The site on this type II toxin-antitoxin system RelE/ParE family toxin, from a Xanthomonadales bacterium, poses a mixed chemical problem. Its helices and a short strand place hydrocarbon side chains among acidic ones, so a binder must cover nonpolar surface while accommodating carboxylates that are costly to remove from water. All structures and binding effects here are a prediction model's plausible guesses, not measurements.

Target sequence: MKVEITESAQADLEHGADYYLGAGGLALANRFVDDFERCLGLVASHPEIGSRWVARSRRLPLRQFPYSVVYRIDPEFVLILAIAHHRRDPTDIEKGLPT

Starting antibody Fv: VH: QVQLQQPGAELVKPGASVRLSCKASGYPFLIYSIYWVRQRPGQGLQSIGGIIPLLELTNFNERFKTKATLTVDKSSSIAYLQLNSLTSEDSAVYYCTRRRMSRGVPALDYWGQGTLVTVSA VL: DIQMTQTTSSLSASLGDRVTISCRASQDIKNYLNWYQQKPDGTVKLLIYYTNRLYSGVSSRFSGSGSGTDYSLTIKNLEQEDIATYFCQQHLYRPRTFGGGTKLEIK

A model of the two together, with the target as the first chain:
């Protein structure tokens, strides 16, 4: 199944990668990106793998980092809506999701 | 420390194709879009299109949809622009540039030095 | 396509001067406007994004202003390294479009 990403989710992804680049250099940032890529592969192959969540979305946590991929299943593709840190307020995340 | 390295020049014959490279370093290549921009002699800048390396998703200016192909080599951190059926109107400098979100707003924050493509019989 | 117009194609000024470069959009672009500097050797750098936000590492001698369809870039205390062509770009509507450029020269 095809995967697409919103501008908001792209901003989340860049913010996360920038944080780990500053904390542990390019190697740590790339591990974060690799973990995200693993999640994208799972969601593309098994769209219903994530737990049901707010606003008709699903959530799949990263393996090594305290973030989750928030996504929605559309008829022709999976849309990545956010990459949310686990300490982020669920109501703030929900307000940022497209209608 | 962010770098986008491009070859300086390419000389090509009309009707041929050329593949331009953009070697990225110093940042997580897979998640930042690479955009390509053309500048013909004495003219302004014109968007060609971009690619998100991780997803291999492309976004083209409609005017270039049949002229250009965008690809990546993820393992080598290289983005490619292939130009087809070249004519003298394709003679230009071709830049690659990184698209980055800054406080939620996109911008082209790092640019390669550009590759001069000359189409000459 | 959105037309981006820089009516001044070249501008001459002296070292230490204050110069203003104008950019007009064919319709409201809601402050989604960036400024780029192209040096004579072809090197391109981002200066200003979202109308008035200074990019990291860019001299505070550069500033941006505007809204709606009318935008400007101001350079204070002009220096030799400011010899360049300056381009505006809108990024609200696809395709993203650039102005024609304003070449700045020292008298």
């Amino acid at each position: 199944m095809k995967v697409e990403i919103t501008e908001s989710a792209q901003a989340d992804l860049e913010h996360g990668a920038d944080y780990y680049l500053g904390a542990g250099g390019l190697a740590l940032a790339n591990r974060f990106v690799d973990d995200f890529e693993r999640c994208l592969g799972l969601v593309a192959s098994h769209p219903e793998i994530g737990s049901r969540w707010v606003a008709r979305s699903r959530r799949l946590p990263l393996r090594q980092f305290p973030y989750s991929v928030v996504y929605r299943i559309d008829p022709e593709f999976v849309l990545i809506l956010a990459i949310a840190h686990h300490r982020r307020d669920p109501t703030d995340i929900e307000k940022g999701l497209p209608t | 420390q962010v770098q986008l390295q491009q070859p300086g020049a390419e000389l090509v014959k009309p009707g041929a194709s050329v593949r331009l490279s953009c070697k990225a370093s110093g940042y997580p290549f897979l998640i930042y879009s690479i955009y390509w921009v053309r500048q013909r002699p004495g003219q302004g800048l014109q968007s060609i299109g971009g690619i998100i390396p991780l997803l291999e998703l492309t976004n083209f200016n409609e005017r270039f949809k049949t002229k250009a192909t965008l690809t990546v080599d993820k393992s080598s951190s290289i983005a490619y622009l292939q130009l087809n059926s070249l004519t003298s109107e394709d003679s230009a400098v071709y830049y690659c540039t990184r698209r980055r979100m800054s406080r939620g707003v996109p911008a082209l924050d790092y640019w390669g030095q550009g590759t001069l493509v000359t189409v000459s019989a | 396509d959105i037309q981006m117009t820089q009516t001044t194609s070249s501008l001459s000024a002296s070292l230490g001067d204050r110069v203003t470069i104008s950019c007009r959009a064919s319709q409201d672009i809601k402050n989604y406007l960036n400024w780029y500097q192209q040096k004579p050797d072809g090197t391109v750098k981002l200066l200003i994004y979202y109308t008035n936000r200074l990019y990291s590492g860019v001299s505070s001698r550069f500033s941006g202003s505007g809204s709606g369809t009318d935008y400007s870039l101001t350079i204070k205390n002009l220096e030799q390294e400011d010899i360049a062509t300056y381009f505006c770009q809108q990024h609200l509507y696809r395709p993203r479009t650039f102005g024609g450029g304003t070449k700045l020269e020292i008298k």

The prefixes H: and L: mark the binder's heavy and light chains, and unprefixed residues belong to the target. Numbering is sequential along each chain. Each candidate is made from, and compared with, the baseline: the best design so far.

## Candidate 1: H:L54W

H:L54W enlarges a CDR-H2 leucine that rests on Phe36, Glu37 and Leu40. By the model's reckoning, the variant is a weaker binder than the baseline, and it is set aside. Tryptophan keeps Phe36 and Leu40 but loses Glu37, suggesting that its broad, rigid ring fits this patch less well.

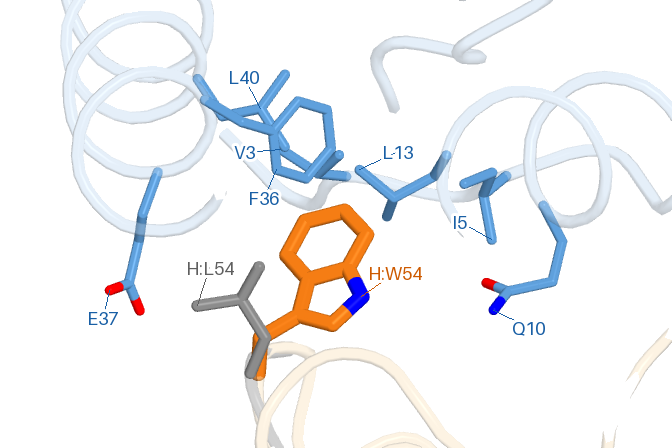
H:L54W is shown near Phe36, Glu37 and Leu40, with the old side chain gray, the new one orange and target residues blue. Here and below, any dashes link polar atoms that lie close in one sampled model; some don't hold up in repeat predictions, and the text doesn't count them.

## Candidate 2: H:I31V

H:I31V removes one carbon from a CDR-H1 isoleucine that contacts Leu13, Glu14 and Val33 and makes a backbone hydrogen bond to Gln10. As a result, predicted affinity is gained, and the variant becomes the baseline.

Valine retains only the nonpolar partners, Leu13 and Val33. Elsewhere, H:Pro28 gains contact with Ala17, H:Leu55 reaches Leu40, and H:Arg99 hydrogen-bonds to Gln10. The smaller side chain may let the surrounding loops settle closer.

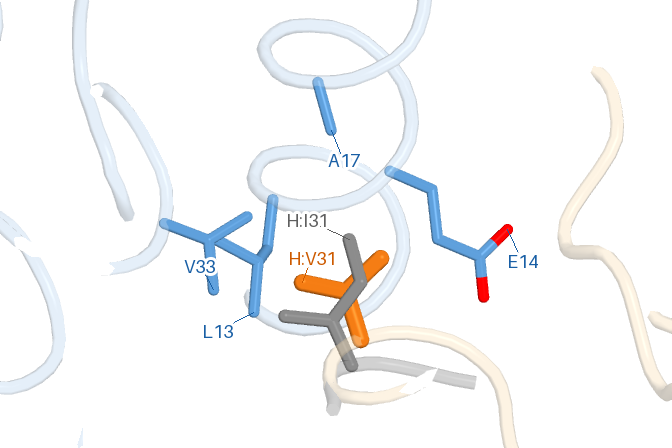
H:I31V is shown with Leu13, Glu14, Ala17 and Val33.

## Candidate 3: H:L54I, H:R100A, H:M101H

H:L54I reshapes the leucine on Phe36, Glu37 and Leu40. In CDR-H3, H:R100A removes an arginine salt-bridged to Asp18, and H:M101H replaces a methionine lying against Ala11 and Glu14. The variant is predicted to bind better, and all three mutations are carried forward.

H:Ile54 keeps the same partners, while H:Ala100 only grazes Glu14. H:His101 preserves methionine's packing and backbone hydrogen bond to Glu14, adding hydrogen bonds to Glu7 and Glu14. These may offset the loss of the Asp18 bridge and of the contacts from H:Leu57 to Glu4, H:Arg99 to Gln10 and L:Arg96 to Glu7, although no mutation can be credited alone.

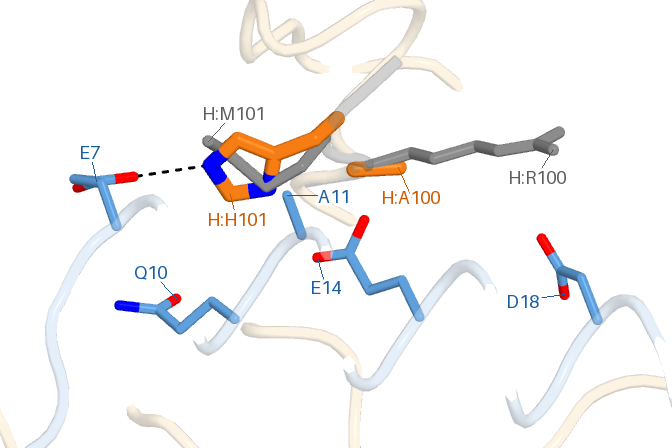
H:M101H and H:R100A are shown with Glu7, Ala11, Glu14 and Asp18.

## Candidate 4: H:Y27F, H:I54N, H:H101R

H:Y27F alters a tyrosine that brushes Leu26, H:I54N replaces the isoleucine on the Phe36 patch, and H:H101R replaces the histidine bonded to Glu7 and Glu14. The model rates this a far weaker binder, so the baseline stands.

H:Phe27 still brushes Leu26. H:Arg101 forms salt bridges with both glutamates, and L:Arg94 gains one with Glu7, but H:Asn54 makes only glancing contacts. Lost hydrophobic packing may outweigh the new charge pairs, though the effects are not separated.

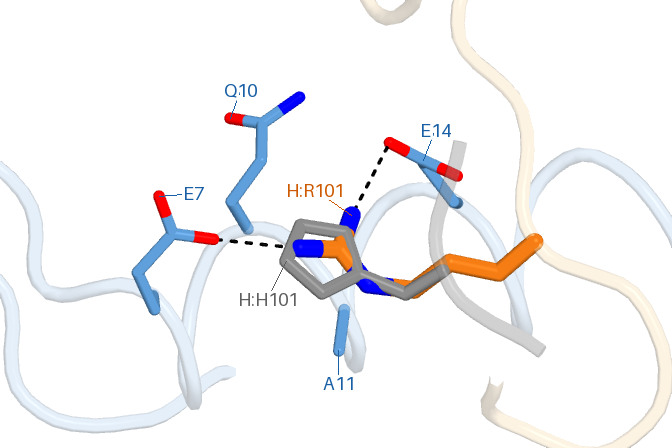
H:H101R is shown with Glu7, Gln10, Ala11 and Glu14.

## Candidate 5: H:Y27P

H:Y27P puts proline in place of the tyrosine skimming Leu26. Much predicted affinity is lost, and the mutation is dropped. Proline contacts Leu21 and H:His101 gains Gln10, so the contacts do not explain the loss. Removing the aromatic ring and restricting the backbone may distort CDR-H1.

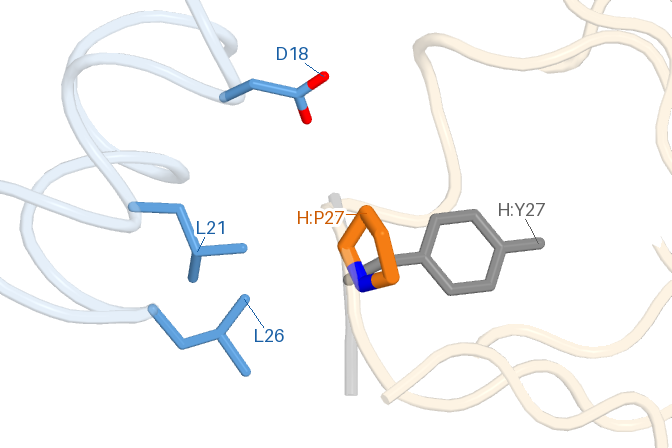
H:Y27P is shown with Asp18, Leu21 and Leu26.

## Candidate 6: H:P28E

H:P28E substitutes glutamate for the proline resting on Ala17. The variant is predicted to bind far worse and is discarded. The model cannot place it reliably, so its contacts are unknown. A carboxylate plausibly suits this largely nonpolar corner poorly, and the loop may also miss proline's rigidity.

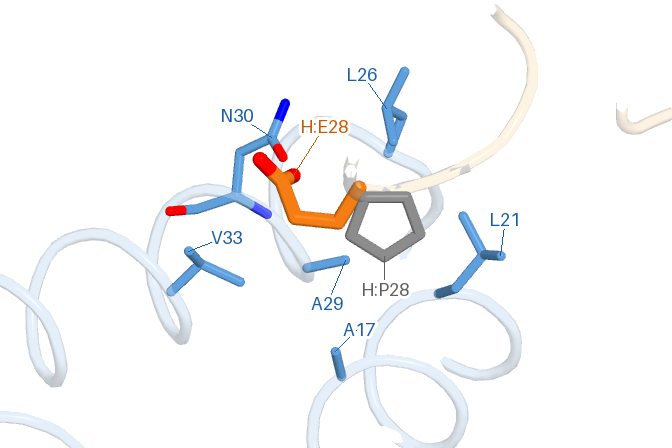
H:P28E is laid onto the baseline pose, near Ala17, Leu21, Leu26 and Val33.

## Candidate 7: H:P28I, H:I52P, H:R99Y

H:P28I replaces the proline on Ala17, H:I52P an isoleucine against Gln10, and H:R99Y an arginine salt-bridged to Glu7. By the model's reckoning, this is a weaker binder, and the baseline stays.

H:Ile28 meets Leu26 and Ala29, H:Pro52 has no lasting contact, and H:Tyr99 lies against Glu7 and hydrogen-bonds to it. Although H:Val31 gains contacts, they may not repay the lost charge pair and packing at H:52.

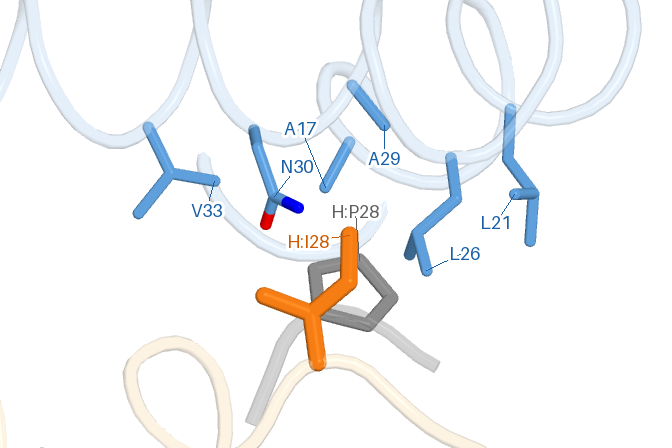
H:P28I is shown with Ala17, Leu26 and Ala29.

## Candidate 8: H:V105K, L:N52S, L:L92R

H:V105K, L:N52S and L:L92R change loop residues that make no persistent target contact. Predicted affinity is neither gained nor lost, and none is kept. H:Leu57 regains Glu4, but the new side chains remain unengaged, which probably explains why the added positive charge does little.

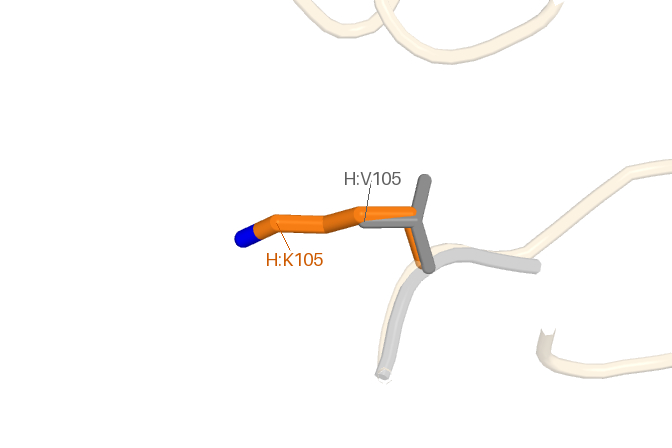
H:V105K is shown with no target residue close enough to draw.

## Candidate 9: H:L55Y, H:A100F, H:H101Y

H:L55Y replaces a leucine on Val3, Ile5 and Leu40, H:A100F the alanine grazing Glu14, and H:H101Y the histidine bonded to Glu7 and Glu14. The variant is expected to bind far worse and is set aside.

H:Tyr55 trades Val3 for Phe36, H:Phe100 hardly reaches Glu14, and H:Tyr101 lacks the side-chain hydrogen bond to Glu14. H:Val31 gains contacts, but H:Pro28 loses Ala17 and H:Arg99 its salt bridge. Together, the larger rings may unsettle the fit.

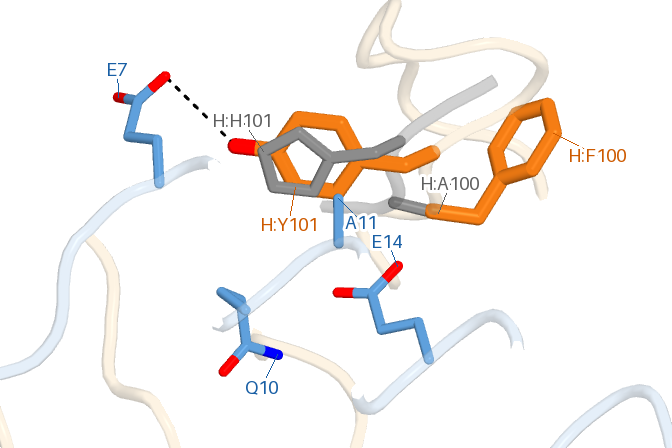
H:H101Y and H:A100F are shown with Glu7, Gln10, Ala11 and Glu14.

## Candidate 10: L:T51A

L:T51A trims a CDR-L2 threonine with no regular target partner. The model finds the variant about as good a binder as the baseline, which is retained. Alanine is equally unengaged, consistent with a position outside the interface.

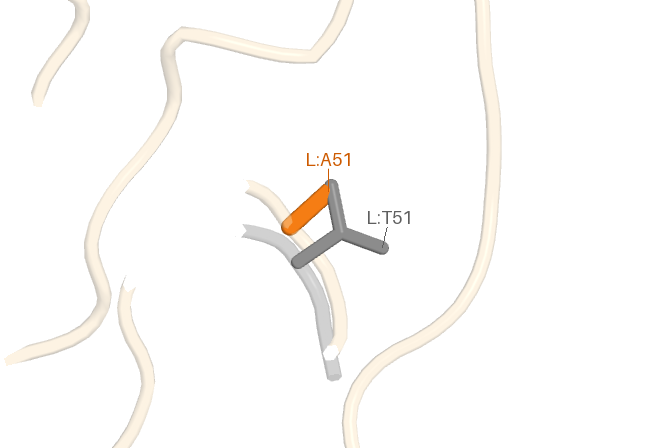
L:T51A is shown with no target residue nearby.

## Candidate 11: L:K30S

L:K30S removes a CDR-L1 lysine that has no stable hold on the target. Computed affinity is essentially unchanged, and the baseline stays. Serine finds no partner either, so the charge probably lies too far away to matter.

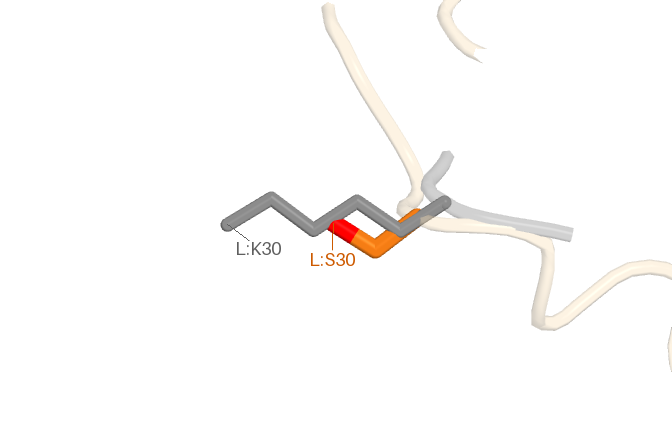
L:K30S is shown with no target residue in range.

## Candidate 12: H:A100P

H:A100P replaces the alanine lightly touching Glu14. The variant is predicted to bind worse and is dropped. Proline also grazes Glu14, and H:Val31 gains contact there, but H:His101 exchanges its side-chain hydrogen bond to Glu14 for one to Gln10. A constrained backbone may redirect this neighboring histidine.

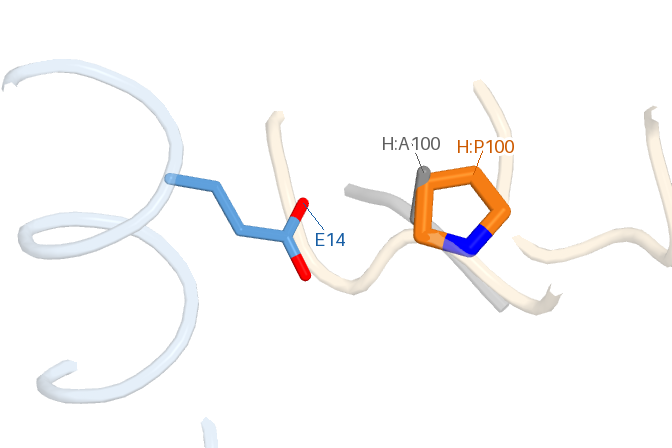
H:A100P is shown with Glu14.

## Candidate 13: H:Y27H, H:P28R, H:L55R

H:Y27H changes the tyrosine near Leu26, H:P28R the proline on Ala17, and H:L55R the leucine on Val3, Ile5 and Leu40. By the model's reckoning, this is a far weaker binder, and it is discarded.

The antibody adopts a different pose, with H:His27 disengaged. H:Arg28 forms a salt bridge with Asp18, and H:Arg55 with Asp34 and Glu37. These pairs apparently cannot replace the original nonpolar fit.

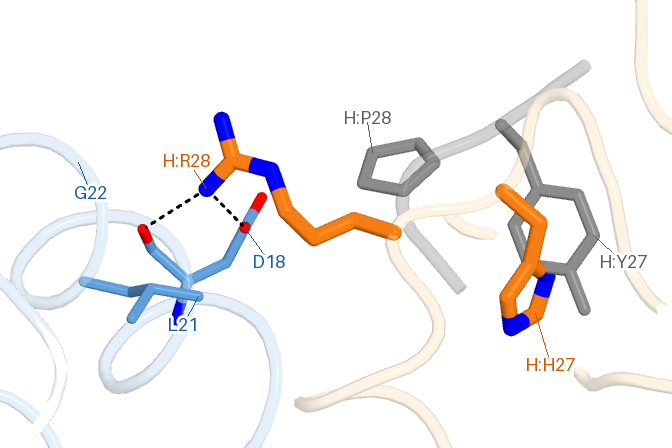
H:P28R and H:Y27H are shown near Asp18, Leu21 and Gly22, with the old binder laid onto the new pose.

## Candidate 14: L:R96D

L:R96D reverses the charge of a CDR-L3 arginine that just reaches Glu7. Predicted affinity is neither gained nor lost, and the baseline stands. Aspartate makes no lasting contact. The arginine's salt bridge is already absent from the baseline, so there is presumably little to lose.

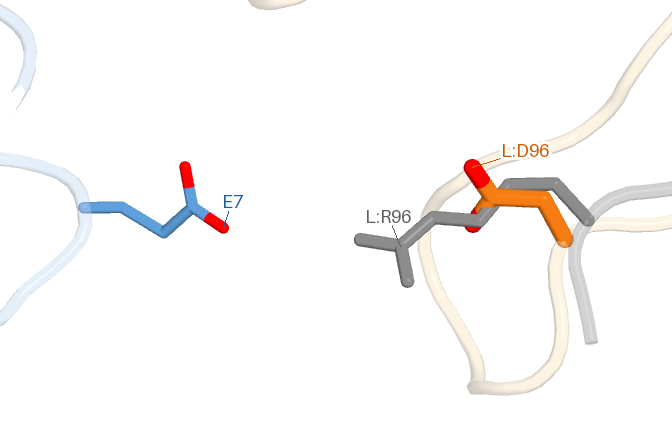
L:R96D is shown with Glu7.

## Candidate 15: H:Y27W, H:A100E, H:H101Y

H:Y27W enlarges the ring near Leu26, H:A100E replaces the alanine beside Glu14, and H:H101Y replaces the histidine bonded to Glu7 and Glu14. The variant is modelled as binding worse and is not kept.

H:Trp27 still only brushes Leu26. H:Glu100 brings a like charge close to Glu14, while H:Tyr101 keeps the backbone hydrogen bond but neither side-chain one. Repulsion and lost bonds may both contribute, despite gains elsewhere, including a backbone hydrogen bond from H:Ser102 to Glu14.

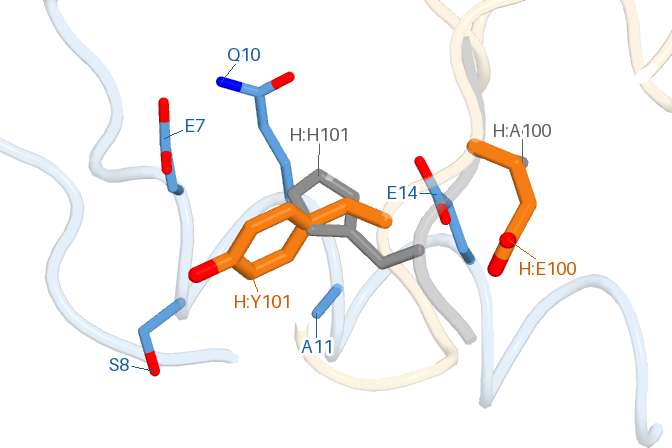
H:H101Y and H:A100E are shown with Glu7, Ala11 and Glu14.

## Candidate 16: H:Y27F

H:Y27F, now alone, removes the hydroxyl from the tyrosine skimming Leu26. The model rates it about as good a binder as the baseline, which is retained. Phenylalanine makes the same light contact. The hydroxyl thus seems dispensable, and the loss in candidate 4 more likely stems from its other mutations.

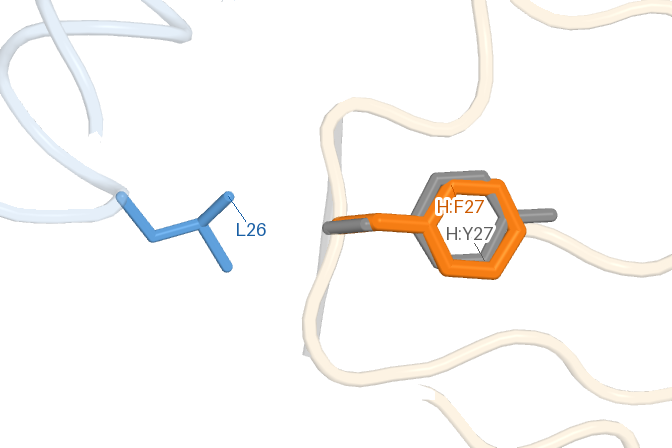
H:Y27F is shown with Leu26.

## Candidate 17: H:Y27E, H:P28F, H:I54L

H:Y27E replaces the ring near Leu26, H:P28F the proline on Ala17, and H:I54L the isoleucine on Phe36, Glu37 and Leu40. Much predicted affinity is lost, and the variant is set aside.

The pose shifts: H:Glu27 is disengaged, H:Phe28 meets Leu21 and Leu26, and H:Leu54 holds only Glu37. H:Leu30 loses Val33, and H:Leu55 loses Val3. Since leucine at H:54 packs fully in the starting design, the CDR-H1 mutations are the likelier cause.

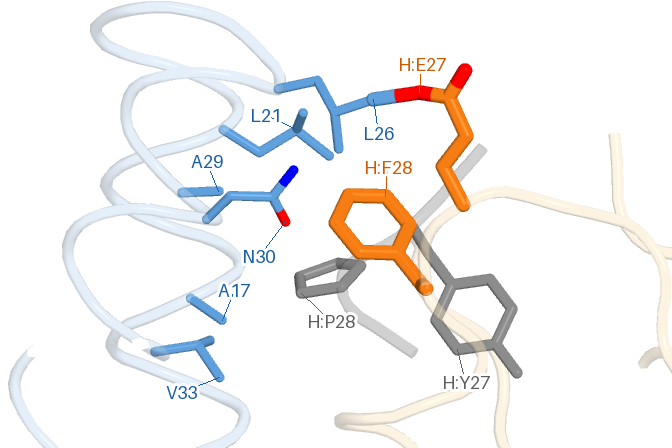
H:P28F and H:Y27E are shown with Ala17, Leu21 and Leu26.

## The resulting design

The best design overall is candidate 3, which carries H:I31V, H:L54I, H:R100A and H:M101H. It is predicted to bind better than the start, with a confidently modelled interface.

Final sequence: VH: QVQLQQPGAELVKPGASVRLSCKASGYPFLVYSIYWVRQRPGQGLQSIGGIIPILELTNFNERFKTKATLTVDKSSSIAYLQLNSLTSEDSAVYYCTRRAHSRGVPALDYWGQGTLVTVSA VL: DIQMTQTTSSLSASLGDRVTISCRASQDIKNYLNWYQQKPDGTVKLLIYYTNRLYSGVSSRFSGSGSGTDYSLTIKNLEQEDIATYFCQQHLYRPRTFGGGTKLEIK

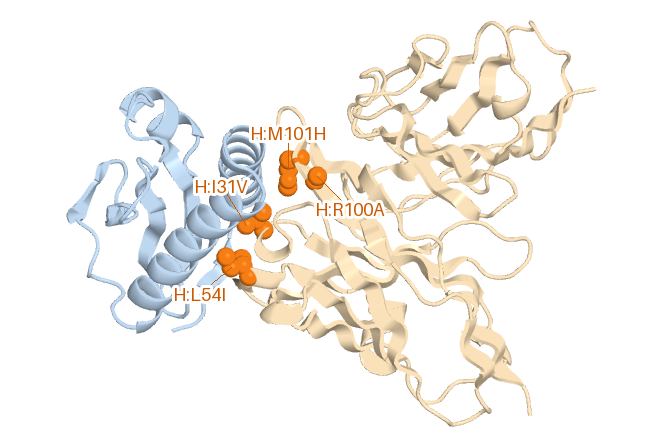
The final complex is shown with the target pale blue, the binder pale orange and the mutated side chains as orange spheres.

## What the target asks of a binder

The predictions favor a heavy-chain interface with moderately sized aliphatic residues on the nonpolar surface: H:Leu30 on Val33, H:Val31 on Leu13 and Val33, H:Ile54 on Phe36 and Leu40, and H:Leu55 on Val3, Ile5 and Leu40. H:Ile52 adds packing against Gln10. Proline at H:28, on Ala17, and tyrosine or phenylalanine at H:27 are favored, perhaps for loop shape.

For the acidic residues, the favored design supplies well-placed partners: H:Arg99 for Glu7, H:His101 for Glu7 and Glu14, H:Tyr32 for Asp18, and framework H:Lys74 for Glu37. Alanine suffices at H:100, and the light-chain mutations tried make little difference.

The predictions disfavor tryptophan at H:54, proline at H:27 or H:100, and glutamate at H:28. Less directly, combined mutations argue against polar or charged residues at H:54 and H:55, an acid facing Glu14, crowding the interface with large rings, and gaining salt bridges at the expense of nonpolar packing.